Reading a minibinder interface on FliJ, mutation by mutation

Our target is FliJ from Pseudomonadota, a helical protein of the machinery that exports the building blocks of the bacterial flagellum.

Here is its sequence: MRTPFDTAQRVQQRAVETVRVAISVEVERHSLIERESESLTQSVARERAVGHAVGWLTTDAWLARMRAERERLQHEARSVETRLATLRAQAAEAYGSMRVIDGAVDRHRDEMARAQEASEQGRLDDIAAARLARSRVAGR

The site brings together two helical stretches from opposite ends of the chain. One presents Pro4, Phe5, Thr7, Ala8, Val11 and Gln12, bordered by Arg10, Arg14 and the loop residue Arg2. The other runs from Val100 through Ile101, Ala104, Val105, Arg107 and His108 to Met112.

We begin with this minibinder of 86 residues: SLLELLLGMSLDPADVAIFKPLLKAVETDLDEAEEALDALEAIFNQVVRANPDISPRTIRDVREAIRELREDVRERMRRRRRRRDR

In silico complex, binder last:
């Protein structure tokens, strides 16, 4: 049977999944930024090695462009890191709420189980009382 | 503000943890909003039964706030339908 506690649990499960997906998207974006930064570092090192080997100097304009690109990637990485910190705090809150709701669902199930046990005992007691009442009427 | 009324009832943290995501769903998920509101109302009724010290005025105020929120949800659904039909 579906209860209002089950609705709350389902709603919170979707909230947790939404935050988890958002974190996954940002982690992948951060990984892509790291790969671009590594590729940039290798390109600069390669160009310097080639220029040294053939006696040519890497131009100041090219180095300035690489420096600007590195700064852009660092800025994007910091932005992703800030969003991840916010999302991780939201995830911690969502998982905490989920555990509280799971506890409430468990308590509700225990209350229902005890109510069913008490109702069955009351039914058995009613049967015994009815038999006793019949015995007193018939035996007298 | 339904949330402010609920928080003013001095509820235990478990009740607060249940009401907040339901209210969030009412605000942010129009397809689930009626079911979330129905669940919120049902749980509120259980809290009232379990806590006889809650004043009748507070109960009336919460129920009035629930009715207002339900009408708001229905109006938002009607507006969504009208935009789609154009």
């Amino acid at each position: 049977m579906r209860t209002p506690f089950d609705t709350a649990q389902r709603v919170q499960q979707r909230a947790v999944e939404t935050v988890r997906v958002a974190i996954s998207v940002e982690v992948e974006r951060h990984s892509l930024i790291e790969r671009e930064s590594e590729s940039l570092t290798q390109s600069v090192a390669r160009e310097r090695a080639v220029g040294h080997a053939v006696g040519w100097l890497t131009t100041d304009a090219w180095l300035a462009r690489m420096r600007a690109e590195r700064e852009r990637l660092q800025h994007e990485a910091r932005s992703v890191e800030t969003r991840l910190a916010t999302l991780r705090a939201q995830a911690a809150e969502a998982y905490g709420s989920m555990r509280v709701i799971d506890g409430a669902v468990d308590r509700h199930r225990d209350e229902m189980a005890r109510a069913q046990e008490a109702s069955e005992q009351g039914r058995l007691d009613d049967i015994a009382a009815a038999r006793l009442a019949r015995s007193r009427v018939a035996g007298r | 503000s339904l949330l402010e009324l609920l928080l003013g009832m001095s509820l235990d943290p478990a009740d607060v943890a249940i009401f907040k995501p339901l209210l969030k769903a009412v605000e942010t998920d129009l397809d689930e909003a009626e079911e979330a509101l129905d669940a919120l109302e049902a749980i509120f009724n259980q809290v009232v039964r379990a806590n006889p010290d809650i004043s009748p005025r507070t109960i009336r105020d919460v129920r009035e706030a629930i009715r207002e929120l339900r009408e708001d949800v229905r109006e938002r659904m009607r507006r969504r339908r009208r935009r789609r039909d154009r």

Every structure and every effect on binding that we discuss is a computer prediction, with no measurement behind it.

At the start, the binder's second helix lays Ala17 against the target's Val100, Ile18 against Phe5, Leu22 against Thr7 and Ala8, and Ala25 against Val11. From its third helix, Ala39, Ala42 and Ile43 gather around the target's Pro4, Gln46 meets Phe5, and Glu32 and Glu35 form salt bridges with the arginines. Each trial mutates the best binder so far, which we call the parent sequence, and is compared with it.

The first trial, A39G, ranks far lower than the parent sequence. The binder's Ala39 rests against the target's Pro4 and Thr7, and with glycine there the complex can no longer be modelled reliably. Glycine removes the methyl group and also makes a helix more flexible, so the cost may lie in packing, in helix stability or in both. We keep the alanine.

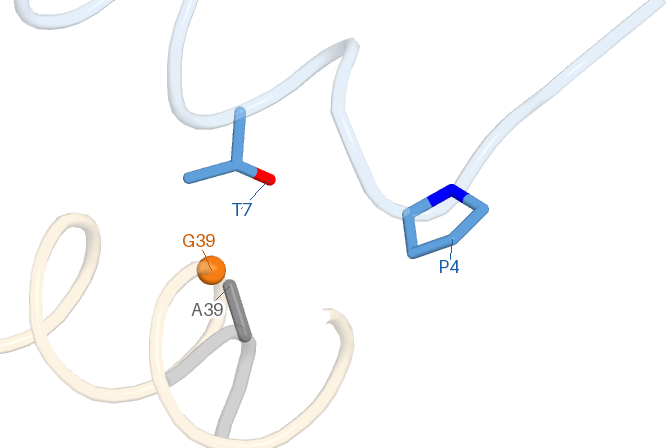
A39G beside the target's Pro4 and Thr7, with the old side chain in gray, the new one in orange and target residues in blue. Dashes in these pictures mark polar contacts in a single prediction; a bond that most other predictions lack is treated as absent in the text.

With F19L, in the binder's second helix, the modelled interface improves. Neither phenylalanine nor leucine keeps in contact with the target. What changes is the neighbor, Ile18, which leaves the target's Phe5 and meets Ile101. Perhaps the smaller side chain lets the helix settle differently, though the contacts alone do not explain the gain. F19L enters the parent sequence.

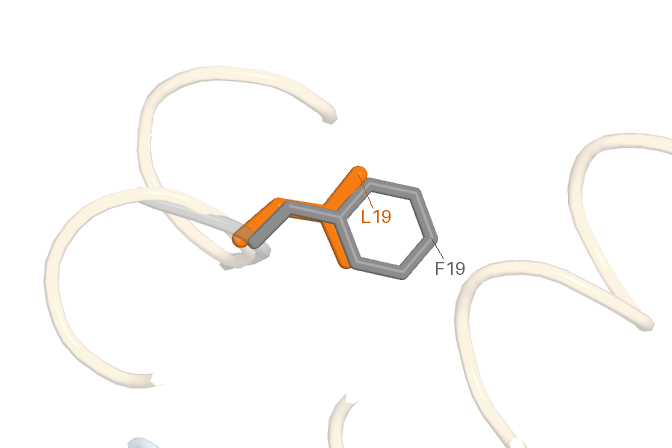
F19L, with no target residue close enough to be drawn.

Next comes L22I/E32Y/E35Q, which ranks much lower and yields no dependable binding geometry. In the parent sequence, Leu22 covers the target's Thr7 and Ala8, Glu32 pairs with Arg10 and Arg14, and Glu35 pairs with Arg2 and Arg10 while hydrogen bonding to Thr7. The variant removes two negative charges facing those arginines and branches side chain 22 closer to the backbone. Any of these could hurt, and we cannot separate them.

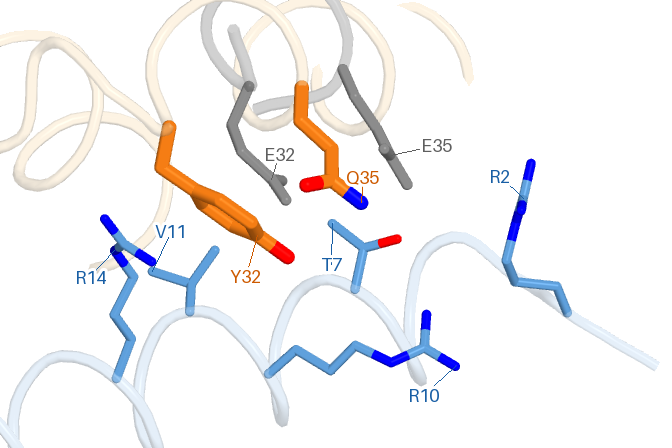
E32Y and E35Q with the target's Arg2, Thr7, Arg10, Val11 and Arg14.

Under D29E/E35Q/A39L, the modelled interface deteriorates sharply, leaving the binder's placement uncertain. Its loop residue Asp29 only grazes the target's Arg14, and glutamate keeps that charge. The other mutations look more disruptive: glutamine cannot form the salt bridges of Glu35, and leucine needs more room against the target's Pro4 and Thr7 than alanine does. Both are suspects, but neither is tested alone.

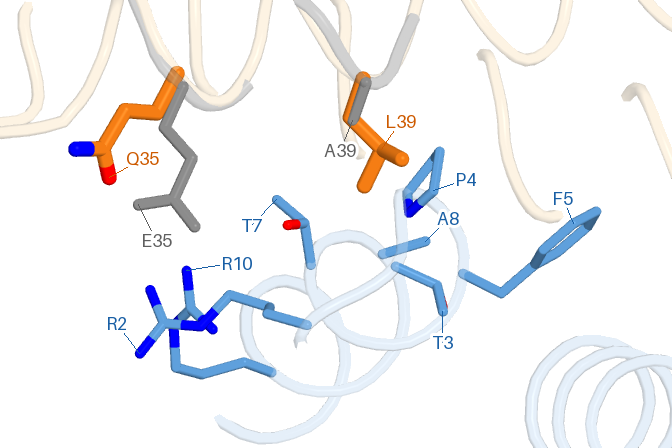
E35Q and A39L laid onto the earlier design's pose, near the target's Arg2, Pro4, Thr7 and Arg10.

The combination P21A/E32M/A50Q ranks higher. The binder's Pro21 lay against the target's Gln12, whereas Ala21 lightly brushes Val11, Gln12 and Ile101. Met32 gives up the salt bridges of glutamate and instead lies along the target's Arg10, Val11 and Arg14. Position 50 stays clear of the target, and the binder's Ile18 recovers its contact with Phe5.

Remember that arginine has a hydrocarbon stem beneath its charged tip, which a flexible methionine can cover along with a nearby valine. Replacing proline may also steady the second helix. We cannot award the gain to any one mutation, and all three are carried forward.

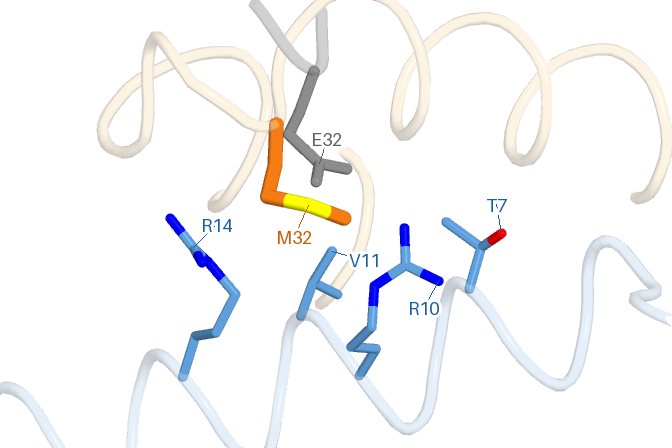
E32M with the target's Thr7, Arg10, Val11 and Arg14.

For A25K, the modelled interface deteriorates severely. The binder's Lys25 still touches the target's Val11, as alanine did, but Met32 loses its contacts with Arg10 and Val11. A long side chain may be disturbing the packing nearby, and its positive charge is probably unwelcome so near the target's arginines. Notice that a mutation can preserve its own contact while costing another residue its partners.

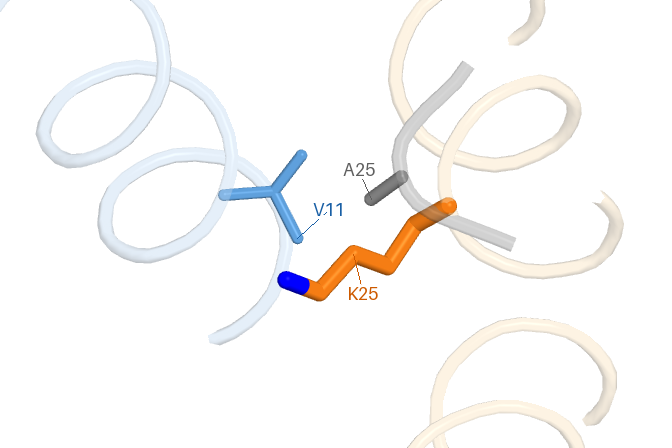
A25K beside the target's Val11.

D15F/A21Y/E35F falls far down the ranking, and no convincing complex emerges. The binder's Asp15 has no persistent partner in the parent sequence, Ala21 sits just within reach of the target's Val11, Gln12 and Ile101, and Glu35 holds Arg2, Arg10 and Thr7. A ring at 21 may crowd the surface, while phenylalanine at 35 offers neither charge nor a hydrogen bonding group. Their separate costs are unknown.

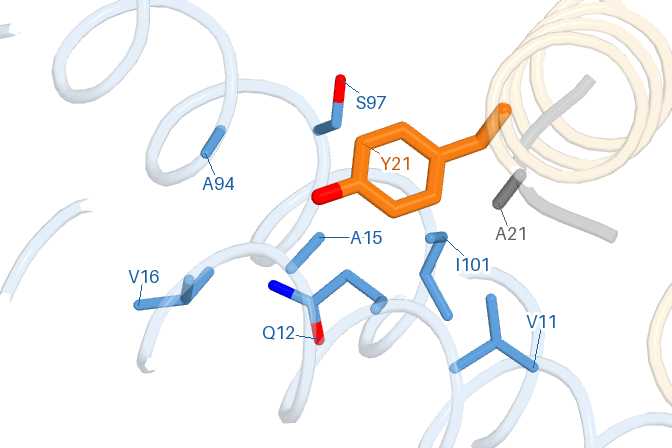
A21Y among target residues including Val11, Gln12, Ser97 and Ile101.

M32N ranks lower than the parent sequence. Where methionine spans the target's Arg10, Val11 and Arg14, asparagine reaches only Arg14. It is shorter, more polar and less comfortable in a helix, so it probably makes a poorer cover for the valine and the arginine stems. Met32 stays.

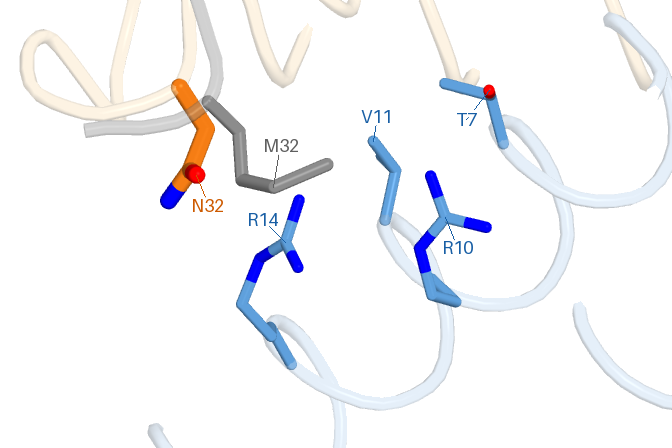
M32N with the target's Thr7, Arg10, Val11 and Arg14.

When we make D15S/A21E/A39V, the modelled interface deteriorates greatly, and the binder finds no well-defined position. Serine replaces an aspartate that has no lasting target contact. Glutamate brings a charge close to the target's hydrophobic Val11 and Ile101, and valine puts a branched side chain where Ala39 meets Pro4 and Thr7. Buried charge and crowding are both plausible explanations, and this trial cannot choose between them.

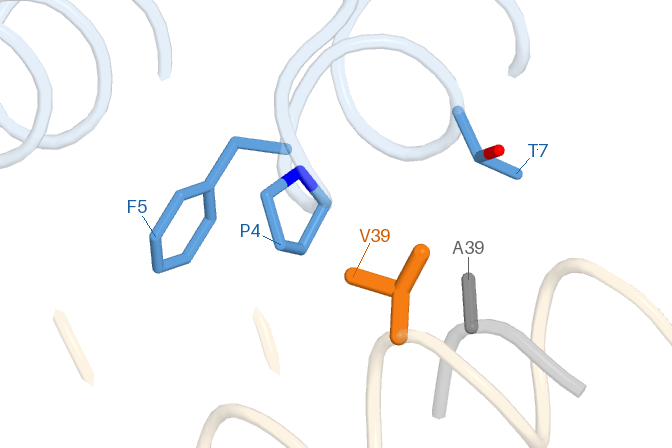
A39V with the target's Pro4, Phe5 and Thr7.

On its own, L22Y ranks far lower, with no trustworthy arrangement of the two chains. The binder's Leu22 nestles against the target's Thr7 and Ala8, small residues that let the helices approach closely. Tyrosine is longer and more rigid, and carries a hydroxyl that needs a partner. The likely reading is that this space suits the shape of leucine and cannot take the ring.

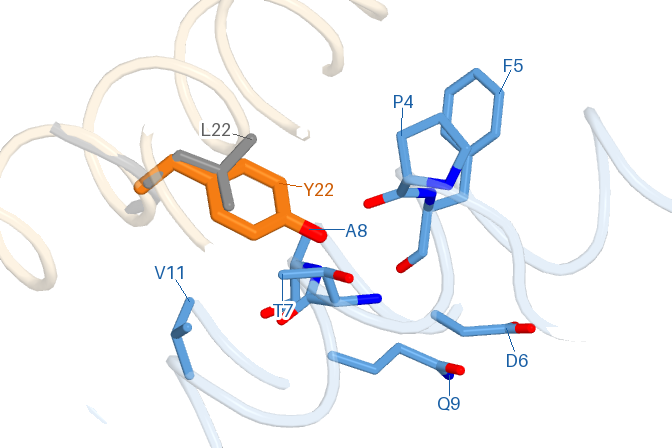
L22Y laid onto the earlier design's pose, near target residues including Phe5, Thr7, Ala8 and Val11.

With M32Y, the modelled interface deteriorates. Tyrosine keeps the contact with the target's Arg14 but loses Arg10 and Val11, and farther away the binder's Ile18 parts from Ile101. So a large ring and a small amide give up the same partners at position 32. That suggests methionine's advantage over them comes from a flexible, nonpolar chain that can follow the surface.

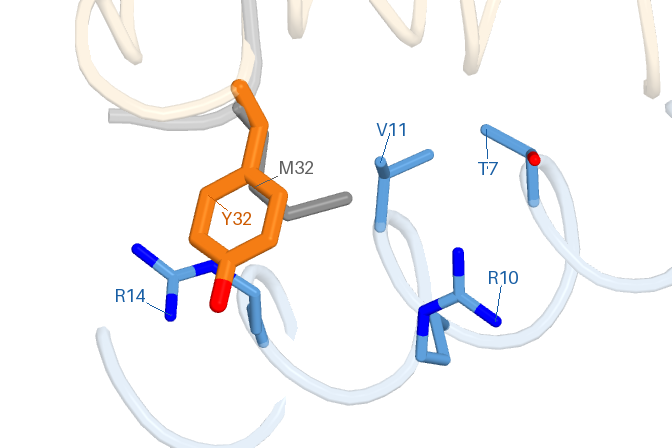
M32Y with the target's Thr7, Arg10, Val11 and Arg14.

I18M/E35Q/I43F lands far below the parent sequence, and its binding mode is unresolved. The binder's Ile18 had linked both parts of the site, touching Phe5, Ile101 and Ala104, while Ile43 lay against the target's Pro4 and Phe5. The replacements remain hydrophobic but change shape, and the charge at 35 disappears as well. Either poor fit or lost salt bridges could account for the result.

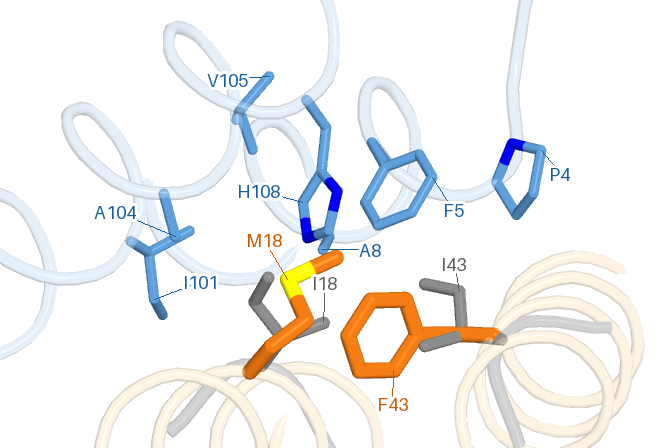
I18M and I43F laid onto the earlier design's pose, near target residues including Pro4, Phe5, Ile101 and Ala104.

D15N leaves the ranking essentially unchanged. Neither aspartate nor asparagine holds on to the target in these models. Elsewhere, the binder's Ile18 gains the target's Ala8 while Ile43 loses Phe5. The charge at position 15 seems to matter little in this parent sequence, which keeps its aspartate.

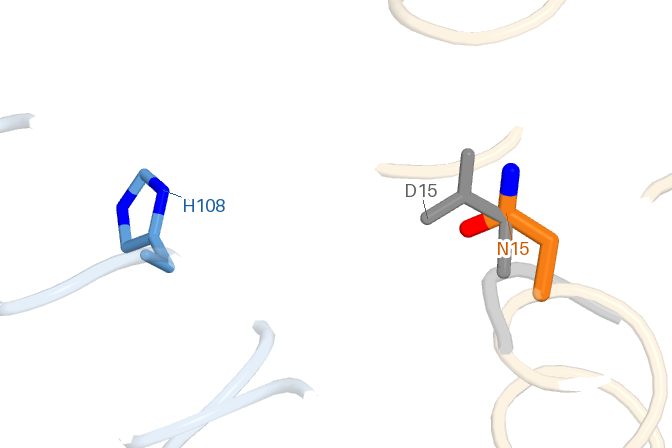
D15N near the target's His108.

A21L ranks lower. Leucine turns the glancing contacts of alanine into real packing against the target's Ala8, Val11, Gln12 and Ile101, yet the binder's Leu22 loses Thr7. The added bulk may prop the helix away from its previous seat. More contact at the mutated residue does not guarantee a better design, and we stay with Ala21.

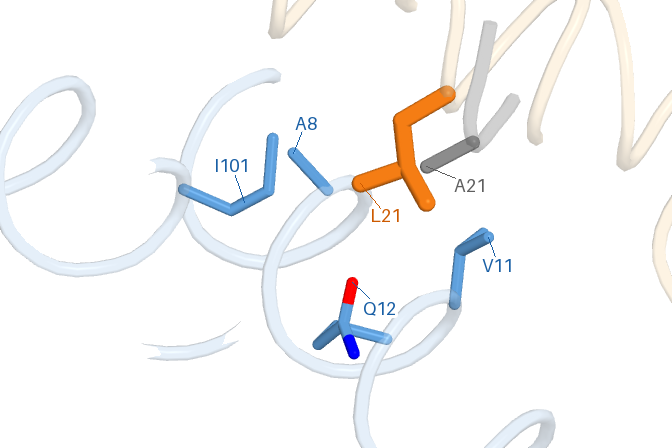
A21L with the target's Ala8, Val11, Gln12 and Ile101.

With A14G, in the binder's second helix, the modelled interface improves. Glycine, like alanine, only skims the target's Val100, Ala104 and Arg107. The difference appears elsewhere, as the binder's Asp15 and Gln46 both gain hydrogen bonds to the target's His108. Removing the methyl group may allow a closer approach or a small backbone adjustment that lines up these polar groups. Gly14 joins the parent sequence.

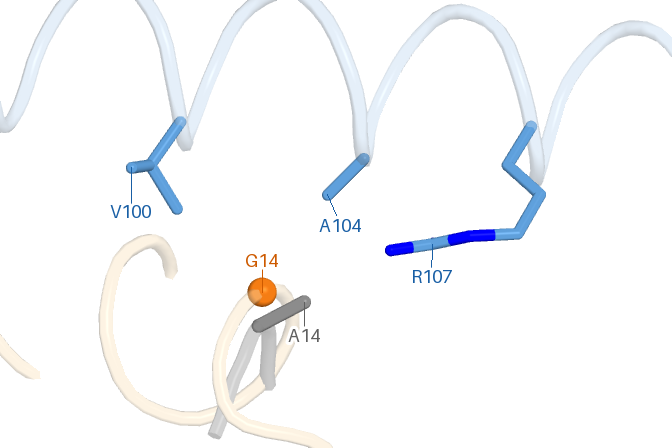
A14G with the target's Val100, Ala104 and Arg107.

After A42S, the modelled interface is about as good as before. Serine lies against the target's Pro4 just as alanine does. There is apparently room for a hydroxyl, but no new interaction rewards it, so we retain Ala42.

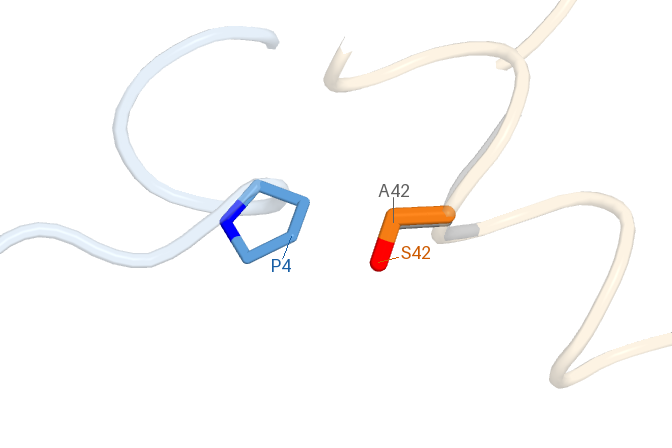
A42S beside the target's Pro4.

R84H makes no appreciable difference to the ranking. This position is near the binder's C terminus, in its fourth helix, and neither side chain engages the target consistently. A neutral outcome is unsurprising there, and Arg84 remains.

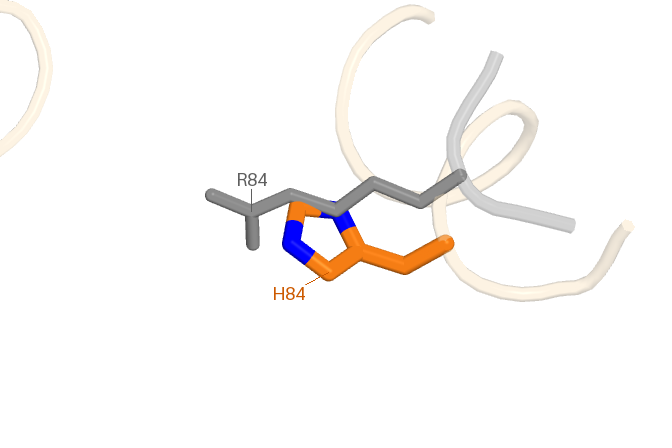
R84H, with no target residue close enough to be drawn.

For A39W, the modelled interface deteriorates drastically, and no credible docking is found. The largest side chain now replaces the methyl group that fitted against the target's Pro4 and Thr7, and it probably cannot be accommodated. Since glycine also fares very badly, position 39 appears to have a narrow tolerance for size.

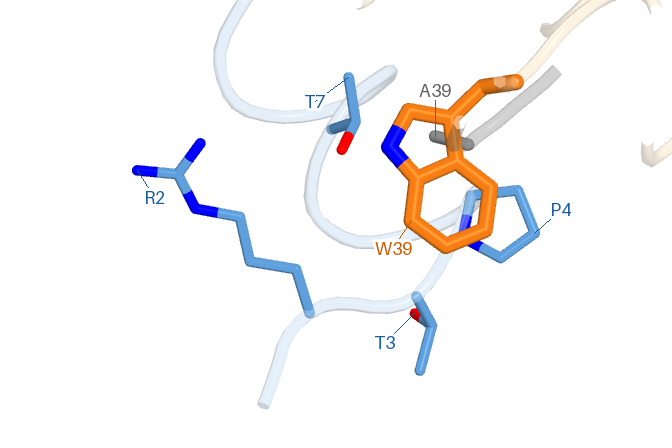
A39W with the target's Arg2, Thr3, Pro4 and Thr7.

The best design overall therefore carries A14G/F19L/P21A/E32M/A50Q. It ranks far higher than the starting binder, and its interface is predicted with confidence.

Its sequence is: SLLELLLGMSLDPGDVAILKALLKAVETDLDMAEEALDALEAIFNQVVRQNPDISPRTIRDVREAIRELREDVRERMRRRRRRRDR

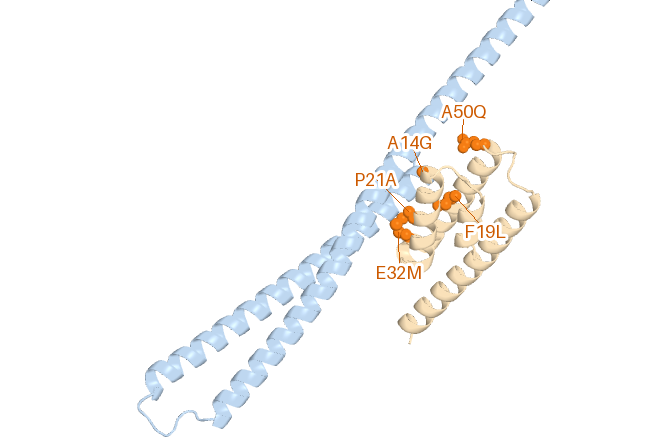
The final complex, with the target in pale blue, the binder in pale orange and the side chains that differ from the start as orange spheres.

So what does FliJ want from a binder? The predictions favor a closely fitted hydrophobic center. The binder's Ile18 joins the target's Phe5 to Ile101, Ala104 and Val105, Leu22 covers Thr7, Ala8 and Val11, and Ile43 meets Pro4 and Phe5. Small residues are preferred around them: alanine at 39 against the target's Pro4 and Thr7, alanine at 21 and 25 near Val11, and glycine at 14. Position 42 accepts alanine or serine, and leucine at 19 is favored over phenylalanine despite lacking direct contact.

Along the target's arginines, the models favor methionine at binder position 32 over asparagine or tyrosine, accompanied by acidic partners. The binder's Glu35 pairs with Arg2 and Arg10, Asp29 with Arg14, and Asp12 with Arg107, while Asp15 and Gln46 hydrogen bond to His108. Glu35 looks worth keeping, since every variant lacking it ranks far lower, although it is never mutated alone. Above all, the predictions argue against glycine or bulk at 39, tyrosine at 22, lysine at 25, and filling the space at 21 with a larger side chain.